The target was bacterial ribonuclease H.

Target sequence: MGTVIIHTDGGCRGNPGKGAWAAIIHDTTGGMKLEIGGSAPHTTNNKMELLAAIEALARLTEPCAVTLISDSTYLVKGMTEWITGWVRRGWKKSDKKPVENRDLWERLIELSKPHRMSWQWVRGHASNPGNERCDVIVNELMDRAHGSSIVRHERQVQ

Starting minibinder sequence: DEELFEMFKGMNLNQFVEFAERLFEREGIEDARERWDIYERLLILFLRARAAAGPAPNDDDDADAQ

Backbone model:
Amino acid sequence: MGTVIIHTDGGCRGNPGKGAWAAIIHDTTGGMKLEIGGSAPHTTNNKMELLAAIEALARLTEPCAVTLISDSTYLVKGMTEWITGWVRRGWKKSDKKPVENRDLWERLIELSKPHRMSWQWVRGHASNPGNERCDVIVNELMDRAHGSSIVRHERQVQ
Amino acid sequence: DEELFEMFKGMNLNQFVEFAERLFEREGIEDARERWDIYERLLILFLRARAAAGPAPNDDDDADAQ
């Protein structure tokens, strides 16, 4: 089973507002590193955090042991604490209102199934090099995106 | 090396990040590319040490969503 480290980040200028997501995928078995990202013209911080993880996992072509590192407590607690209860209760919160972003959560569950996942939270304001690189990508995407345009980033690092 | 491996067994991820941060400060490493290269090597070693050690220590109460 391949070993993969993924760093993710998402952000918005306004919430809702223009946003972007980024991920860095390091296949430590094969030595390949891939940077990916994309903008969105009207979105939320939480949607971008989920999308970063979705897009990163979608790039894996075989079952892996994956460590996914994020500063999003929403993403990490969702996948490690909340998801089981949400599925059991038909995607309803404790106040019986629908869970937000259900479609993104369901996609994330599906993409995660083949892998041995380790979801790891880090403090967002620490000088974490992986988080810093993702933040640079996110800001560059938002700077380049105008109006309703969608801008993408992809770079193989070697 | 072996000393780092054994030390990392006793850390959680946030403690590891703080260790790397203090290392960069102590050694005067300011270049982002150099920091990333060192961080990446250390992170791979840390994850190997954690796999060998079992469950991570619980010293961080602040995994709060806000």

All structures and binding outcomes described here were predicted by computation, not measured.

## Mutant 1: L13A

The substitution L13A, in binder helix 2, sharply decreased predicted affinity relative to the starting design. Leu13 had nestled against target Ile69, Gln120 and Val122, whereas Ala13 met target Thr67 in a different binding pose. A methyl group was probably too small to anchor the helix on this largely hydrophobic patch.

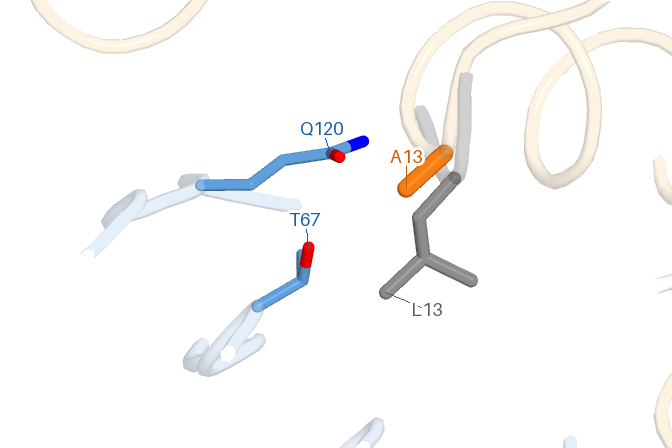
L13A near target Thr67 and Gln120, with the old binder laid onto the new pose (old side chain gray, new one orange, target residues blue). Here and below, any dashes link polar atoms that lie close in one sampled model; the text goes by what most predictions agree on, which may be fewer bonds.

## Mutant 2: W36Q and L47W

Combining W36Q and L47W in helix 3 was strongly disfavored by the calculation. Trp36 had covered target Ile24, Pro129 and Gly130, and Leu47 had rested on target Ile5 and Thr67; the mutant could not be placed reliably. Lost nonpolar surface at position 36, excess bulk at 47, or both could have been responsible.

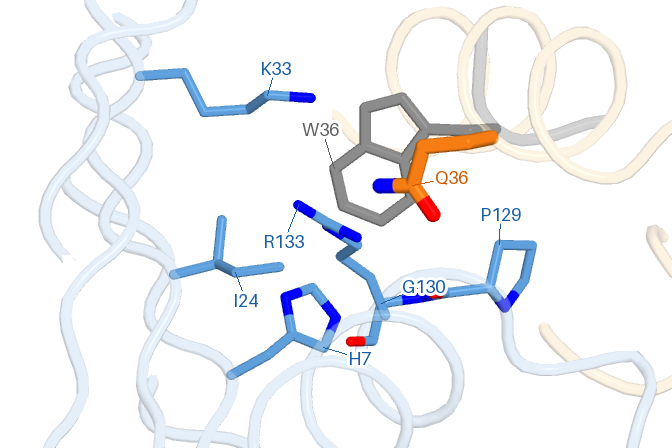
W36Q beside target Ile24, Pro129 and Gly130.

## Mutant 3: E18D

E18D, in helix 2, was predicted to be tolerated, ranking about level with the running best, and was not kept. The shorter aspartate preserved the salt bridge to target Arg123, although binder Glu21 lost its hydrogen bond to target Ser127. Either acidic side chain apparently had enough reach.

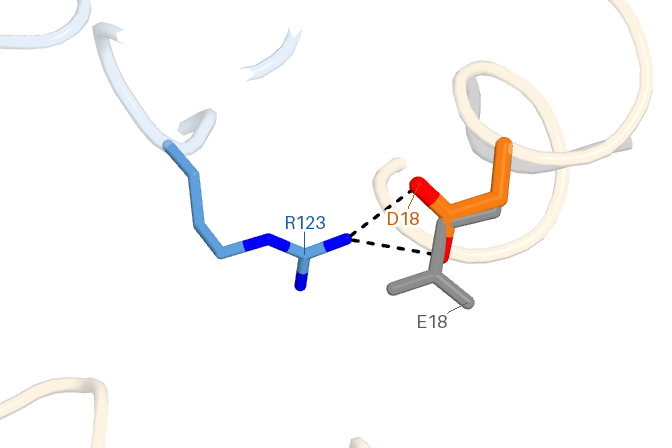
E18D beside target Arg123.

## Mutant 4: W36F and A63I

The mutant carrying W36F in helix 3 and A63I in helix 4 ranked better and became the running best. Phe36 retained the tryptophan's contacts with target Ile24, Pro129 and Gly130 and added Lys33. Ala63 had grazed target Thr73 and Lys77, while Ile63 made no consistent contact in this model. The smaller ring may have fitted more comfortably, but the gain could not be assigned to either substitution alone.

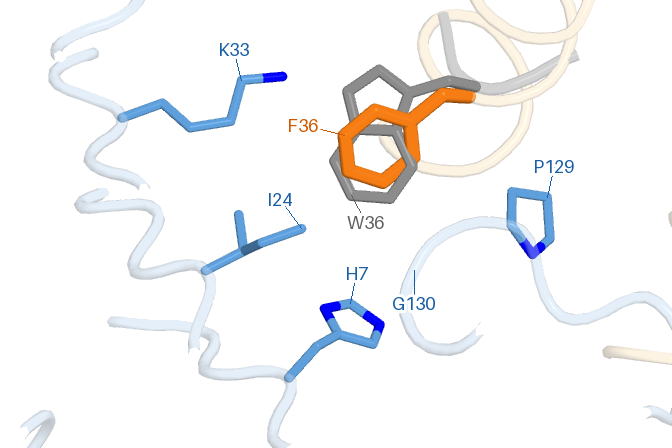
W36F among target Ile24, Lys33, Pro129 and Gly130.

## Mutant 5: L43K

Predicted affinity fell steeply with L43K, in helix 3. Leu43 had sat against Ile5 and Ile69 on the target's strands, and with lysine no dependable binding pose emerged. Burying a charge against hydrocarbon costs hydration with little in return, which probably explained the loss.

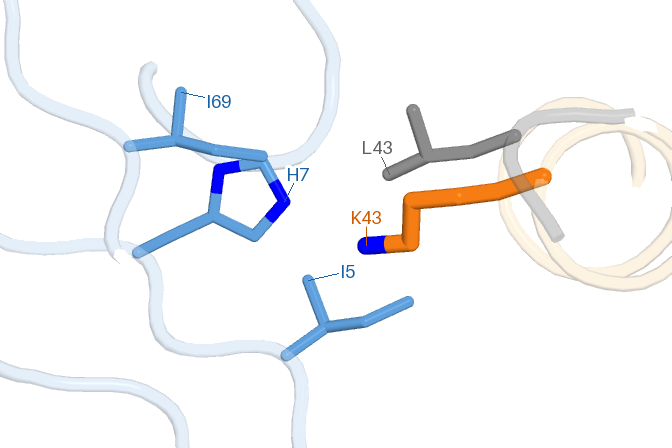
L43K facing target Ile5, His7 and Ile69.

## Mutant 6: L13R

L13R was predicted to be severely damaging. The leucine had engaged target Ile69, Gln120 and Val122, but the arginine mutant had no well-defined placement. Read alongside L13A, this suggested that the site needed nonpolar character as well as size.

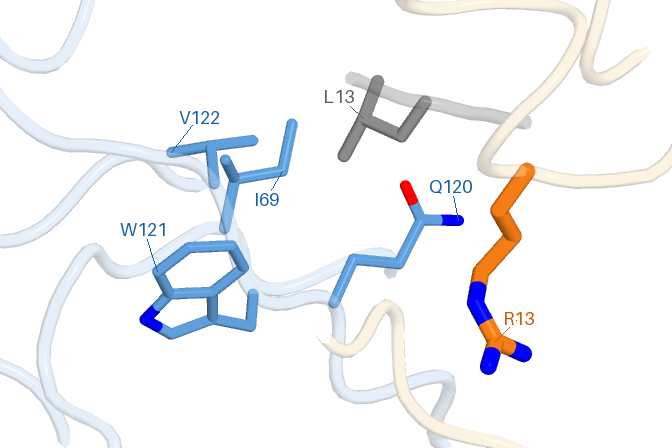
L13R near target Ile69, Gln120 and Val122.

## Mutant 7: L47Q

The helix 3 substitution L47Q underperformed the running best in silico. Gln47 only brushed target Ile5 and Thr67, against which leucine had packed. Elsewhere, binder Leu13 lost contact with target Gln120, and binder Gln66 gained one with target Thr73. The polar amide seemed a poorer partner for the hydrophobic surface around Ile5.

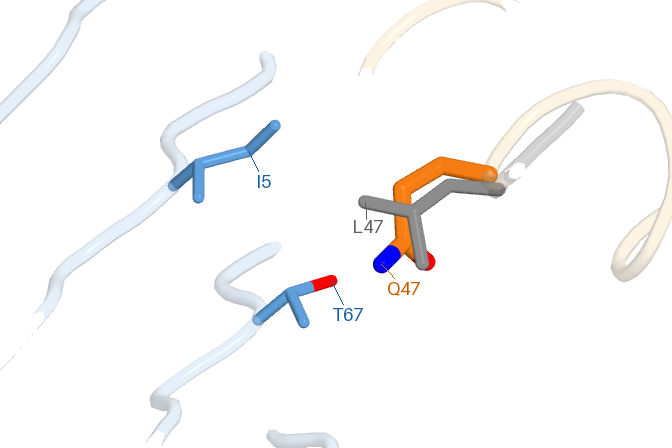
L47Q beside target Ile5 and Thr67.

## Mutant 8: L43E

With L43E, the design ranked far worse. The arrangement that had held Leu43 against target Ile5 and Ile69 gave way to an uncertain pose. Since both lysine and glutamate were disfavored, the likely problem was charge of either sign at a hydrophobic site.

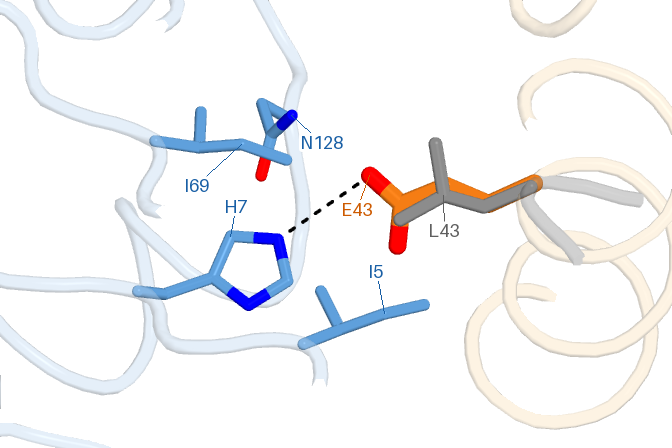
L43E facing target Ile5, His7, Ile69 and Asn128.

## Mutant 9: L47I

L47I left predicted affinity essentially unchanged, and Leu47 was retained. Isoleucine lay against target Ile5 and Thr67 as leucine had. Together with L47Q, this implied that hydrophobicity mattered more here than the position of the branch.

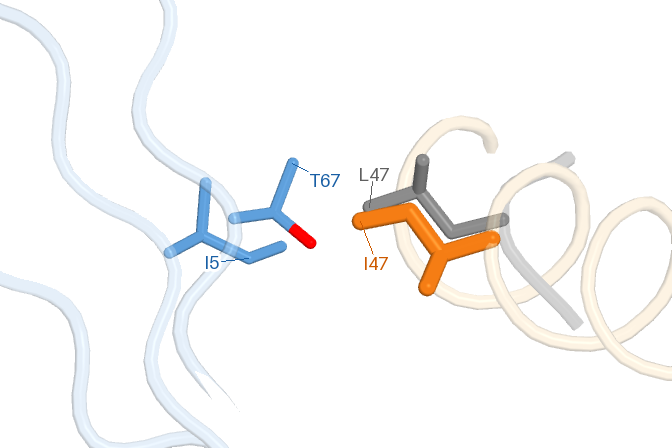
L47I beside target Ile5 and Thr67.

## Mutant 10: I44K

I44K, in helix 3, was heavily disfavored by the calculation. Both isoleucine and lysine contacted Thr28 in a target loop, so the contacts did not explain the result. A cost for bringing charge close to the interface was one possibility.

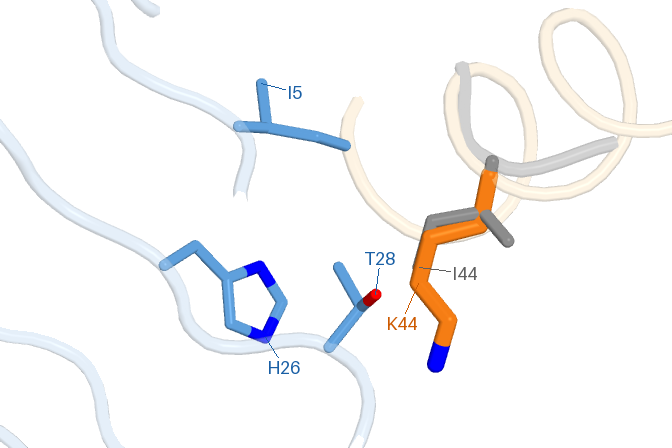
I44K near target Ile5, His26 and Thr28.

## Mutant 11: N14R and L47Q

Pairing N14R in helix 2 with L47Q greatly decreased predicted affinity. Asn14 had touched target Val122 and hydrogen-bonded to the backbone of target Arg123, while Leu47 had met target Ile5 and Thr67. The mutant's placement was too uncertain to assign contacts. Because L47Q alone had cost less, the long, charged arginine probably added to the damage.

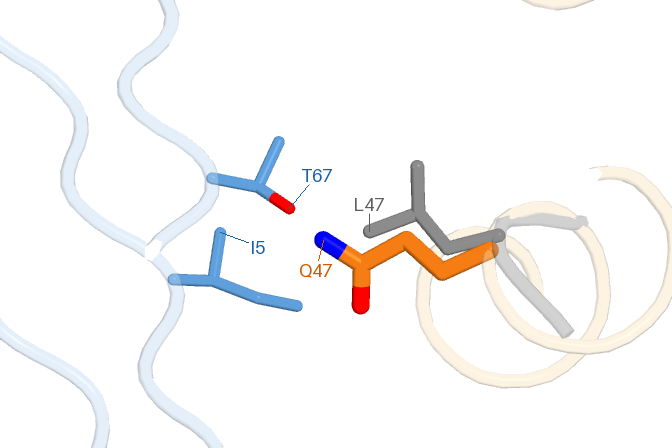
L47Q near target Ile5 and Thr67, with the mutant laid onto the earlier design's pose.

## Mutant 12: L13S and N14Q

The adjacent substitutions L13S and N14Q together ranked far worse than the running best. No reliable complex was obtained, where previously Leu13 had met target Ile69, Gln120 and Val122 and Asn14 had bonded to the backbone of target Arg123. Serine removed hydrophobic bulk and glutamine moved the amide outward, but this mutant could not separate their effects.

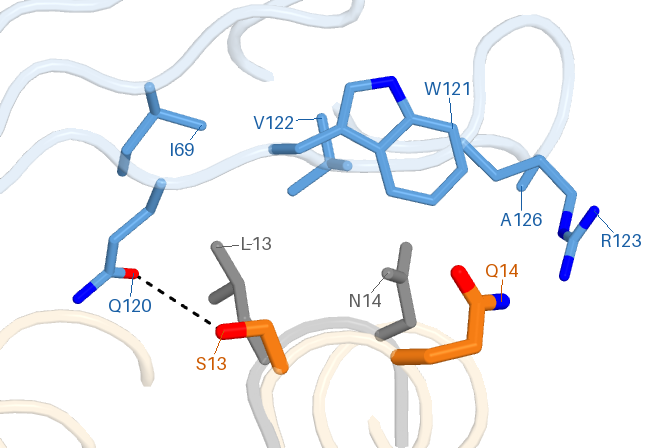
L13S and N14Q near target Ile69, Gln120, Val122 and Arg123.

## Mutant 13: N14M and F36V

N14M combined with F36V was predicted to be highly damaging, and the binder could not be positioned with confidence. Methionine lacked the amide with which Asn14 had engaged the backbone of target Arg123. Valine offered less reach than Phe36 toward target Ile24, Lys33, Pro129 and Gly130, and is also a poorer helix former. Either substitution might have caused the loss.

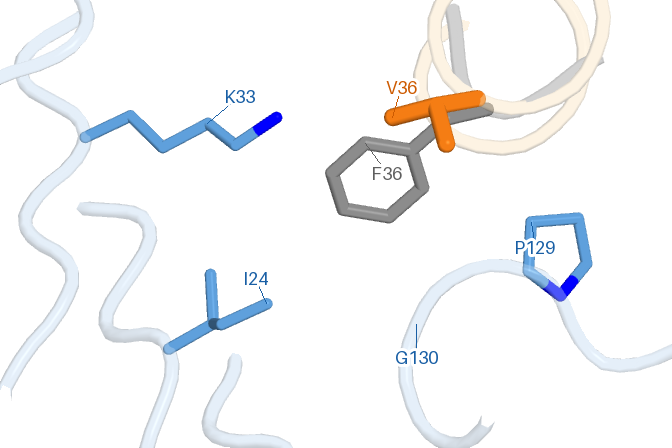
F36V among target Ile24, Lys33, Pro129 and Gly130.

## Mutant 14: N14Q

On its own, N14Q underperformed by a wide margin in silico. Gln14 only skimmed target Val122 and Arg123 and lacked asparagine's hydrogen bond to the backbone, while binder Glu18 lost its salt bridge to Arg123. Hydrogen bonds depend closely on distance and angle, so one extra methylene was apparently enough to disturb this polar cluster.

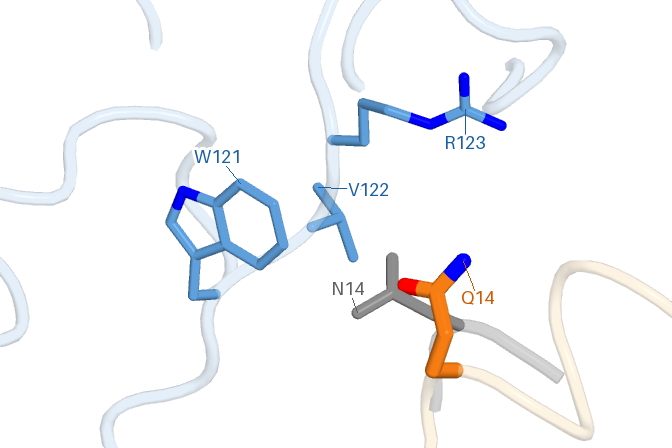
N14Q beside target Trp121, Val122 and Arg123.

## Mutant 15: I44H

A large decrease in predicted affinity followed I44H. Histidine made only glancing contact with target Thr28, on which isoleucine had rested. With lysine also disfavored, the position appeared to prefer a compact nonpolar side chain.

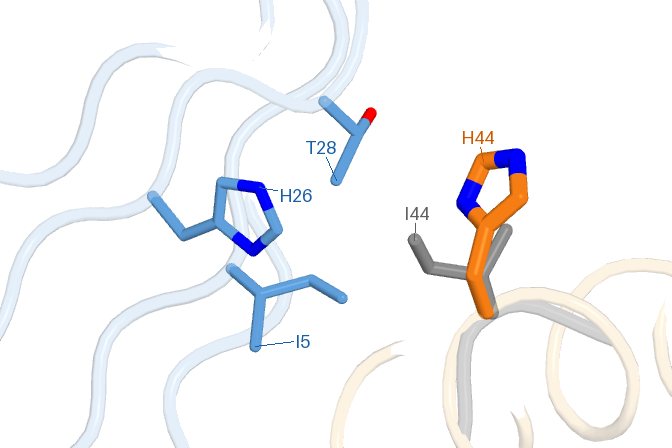
I44H near target Ile5, His26 and Thr28.

## Mutant 16: F36L

F36L increased predicted affinity and was carried forward with Ile63 as the running best. Leu36 kept the contact with target Pro129, gave up Ile24, Lys33 and Gly130, and reached Arg133. Binder Phe24 also came against target Pro129, while binder Glu40 lost its hydrogen bond to target His26. The smaller aliphatic side chain may have let the binder settle more snugly on the target helix bearing Pro129 and Arg133.

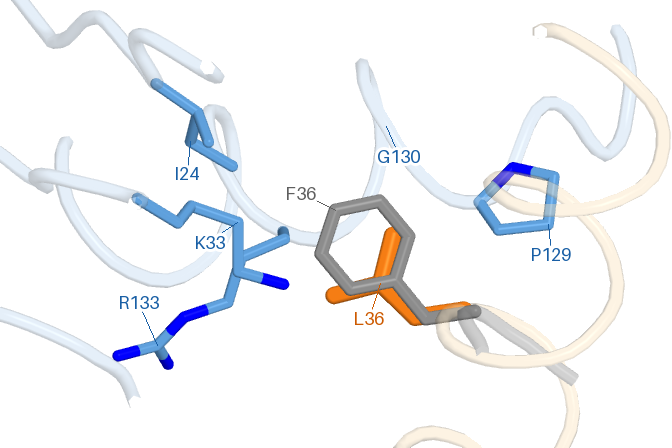
F36L among target Ile24, Lys33, Pro129, Gly130 and Arg133.

## Mutant 17: L36W

L36W, which restored the starting residue, ranked far worse than the running best. Trp36 again covered target Ile24, Pro129 and Gly130 but lacked leucine's contact with Arg133, and binder Tyr39 no longer leaned on target His7. The bulky indole probably hindered the fit of its neighbors.

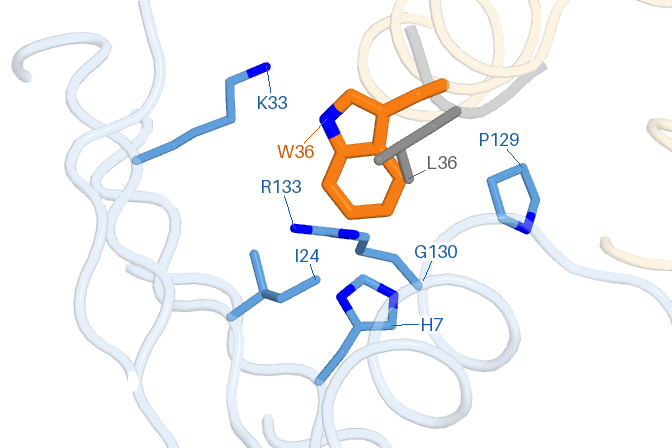
L36W among target His7, Ile24, Pro129, Gly130 and Arg133.

## The final design

The best design overall was mutant 16, which differed from the start by W36L and A63I and ranked far better than it.

Final sequence: DEELFEMFKGMNLNQFVEFAERLFEREGIEDARERLDIYERLLILFLRARAAAGPAPNDDDDIDAQ

In its confidently predicted interface, the binder's C-terminal end also engaged the target. Ile63 lay against target Thr73, Val76, Lys77 and Trp121, contacts it had not held when first introduced. Binder Asp62 and Asp64 formed salt bridges with target Arg123 and Lys77, respectively, although Asp64 also approached the like charge of target Glu81.

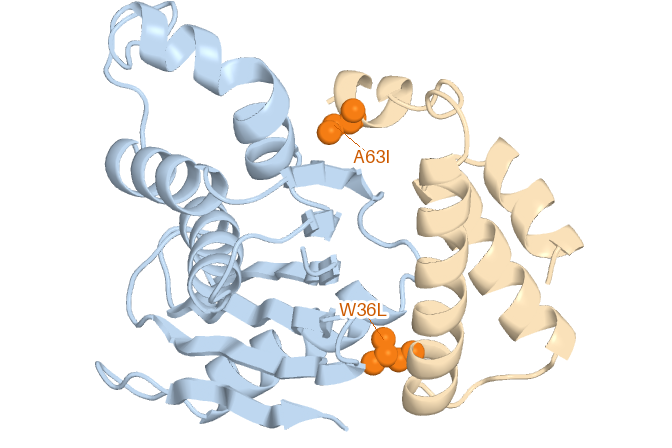
The final complex, with the target pale blue, the binder pale orange and the side chains changed by W36L and A63I as orange spheres.

## What the target wants from a binder

The predictions favored a hydrophobic core of binder Leu13, Leu43 and Leu47 against the target strands bearing Ile5, Ile69 and Val122, with binder Ile44 on target Thr28. Isoleucine served about as well at position 47. At position 36, facing target Pro129, leucine was preferred to phenylalanine and especially to tryptophan.

Among the binder's polar positions, the calculation favored asparagine at 14, for hydrogen bonding to the target backbone, and accepted either acidic residue at 18, opposite target Arg123. Binder Glu21, Tyr39 and Glu40 made further modelled polar contacts but were never varied, and the contribution of Ile63 was not established separately. The changes to avoid, by these predictions, were charge at 13, 43 or 44, a very small side chain at 13, polar replacements at 44 or 47, and a longer side chain at 14.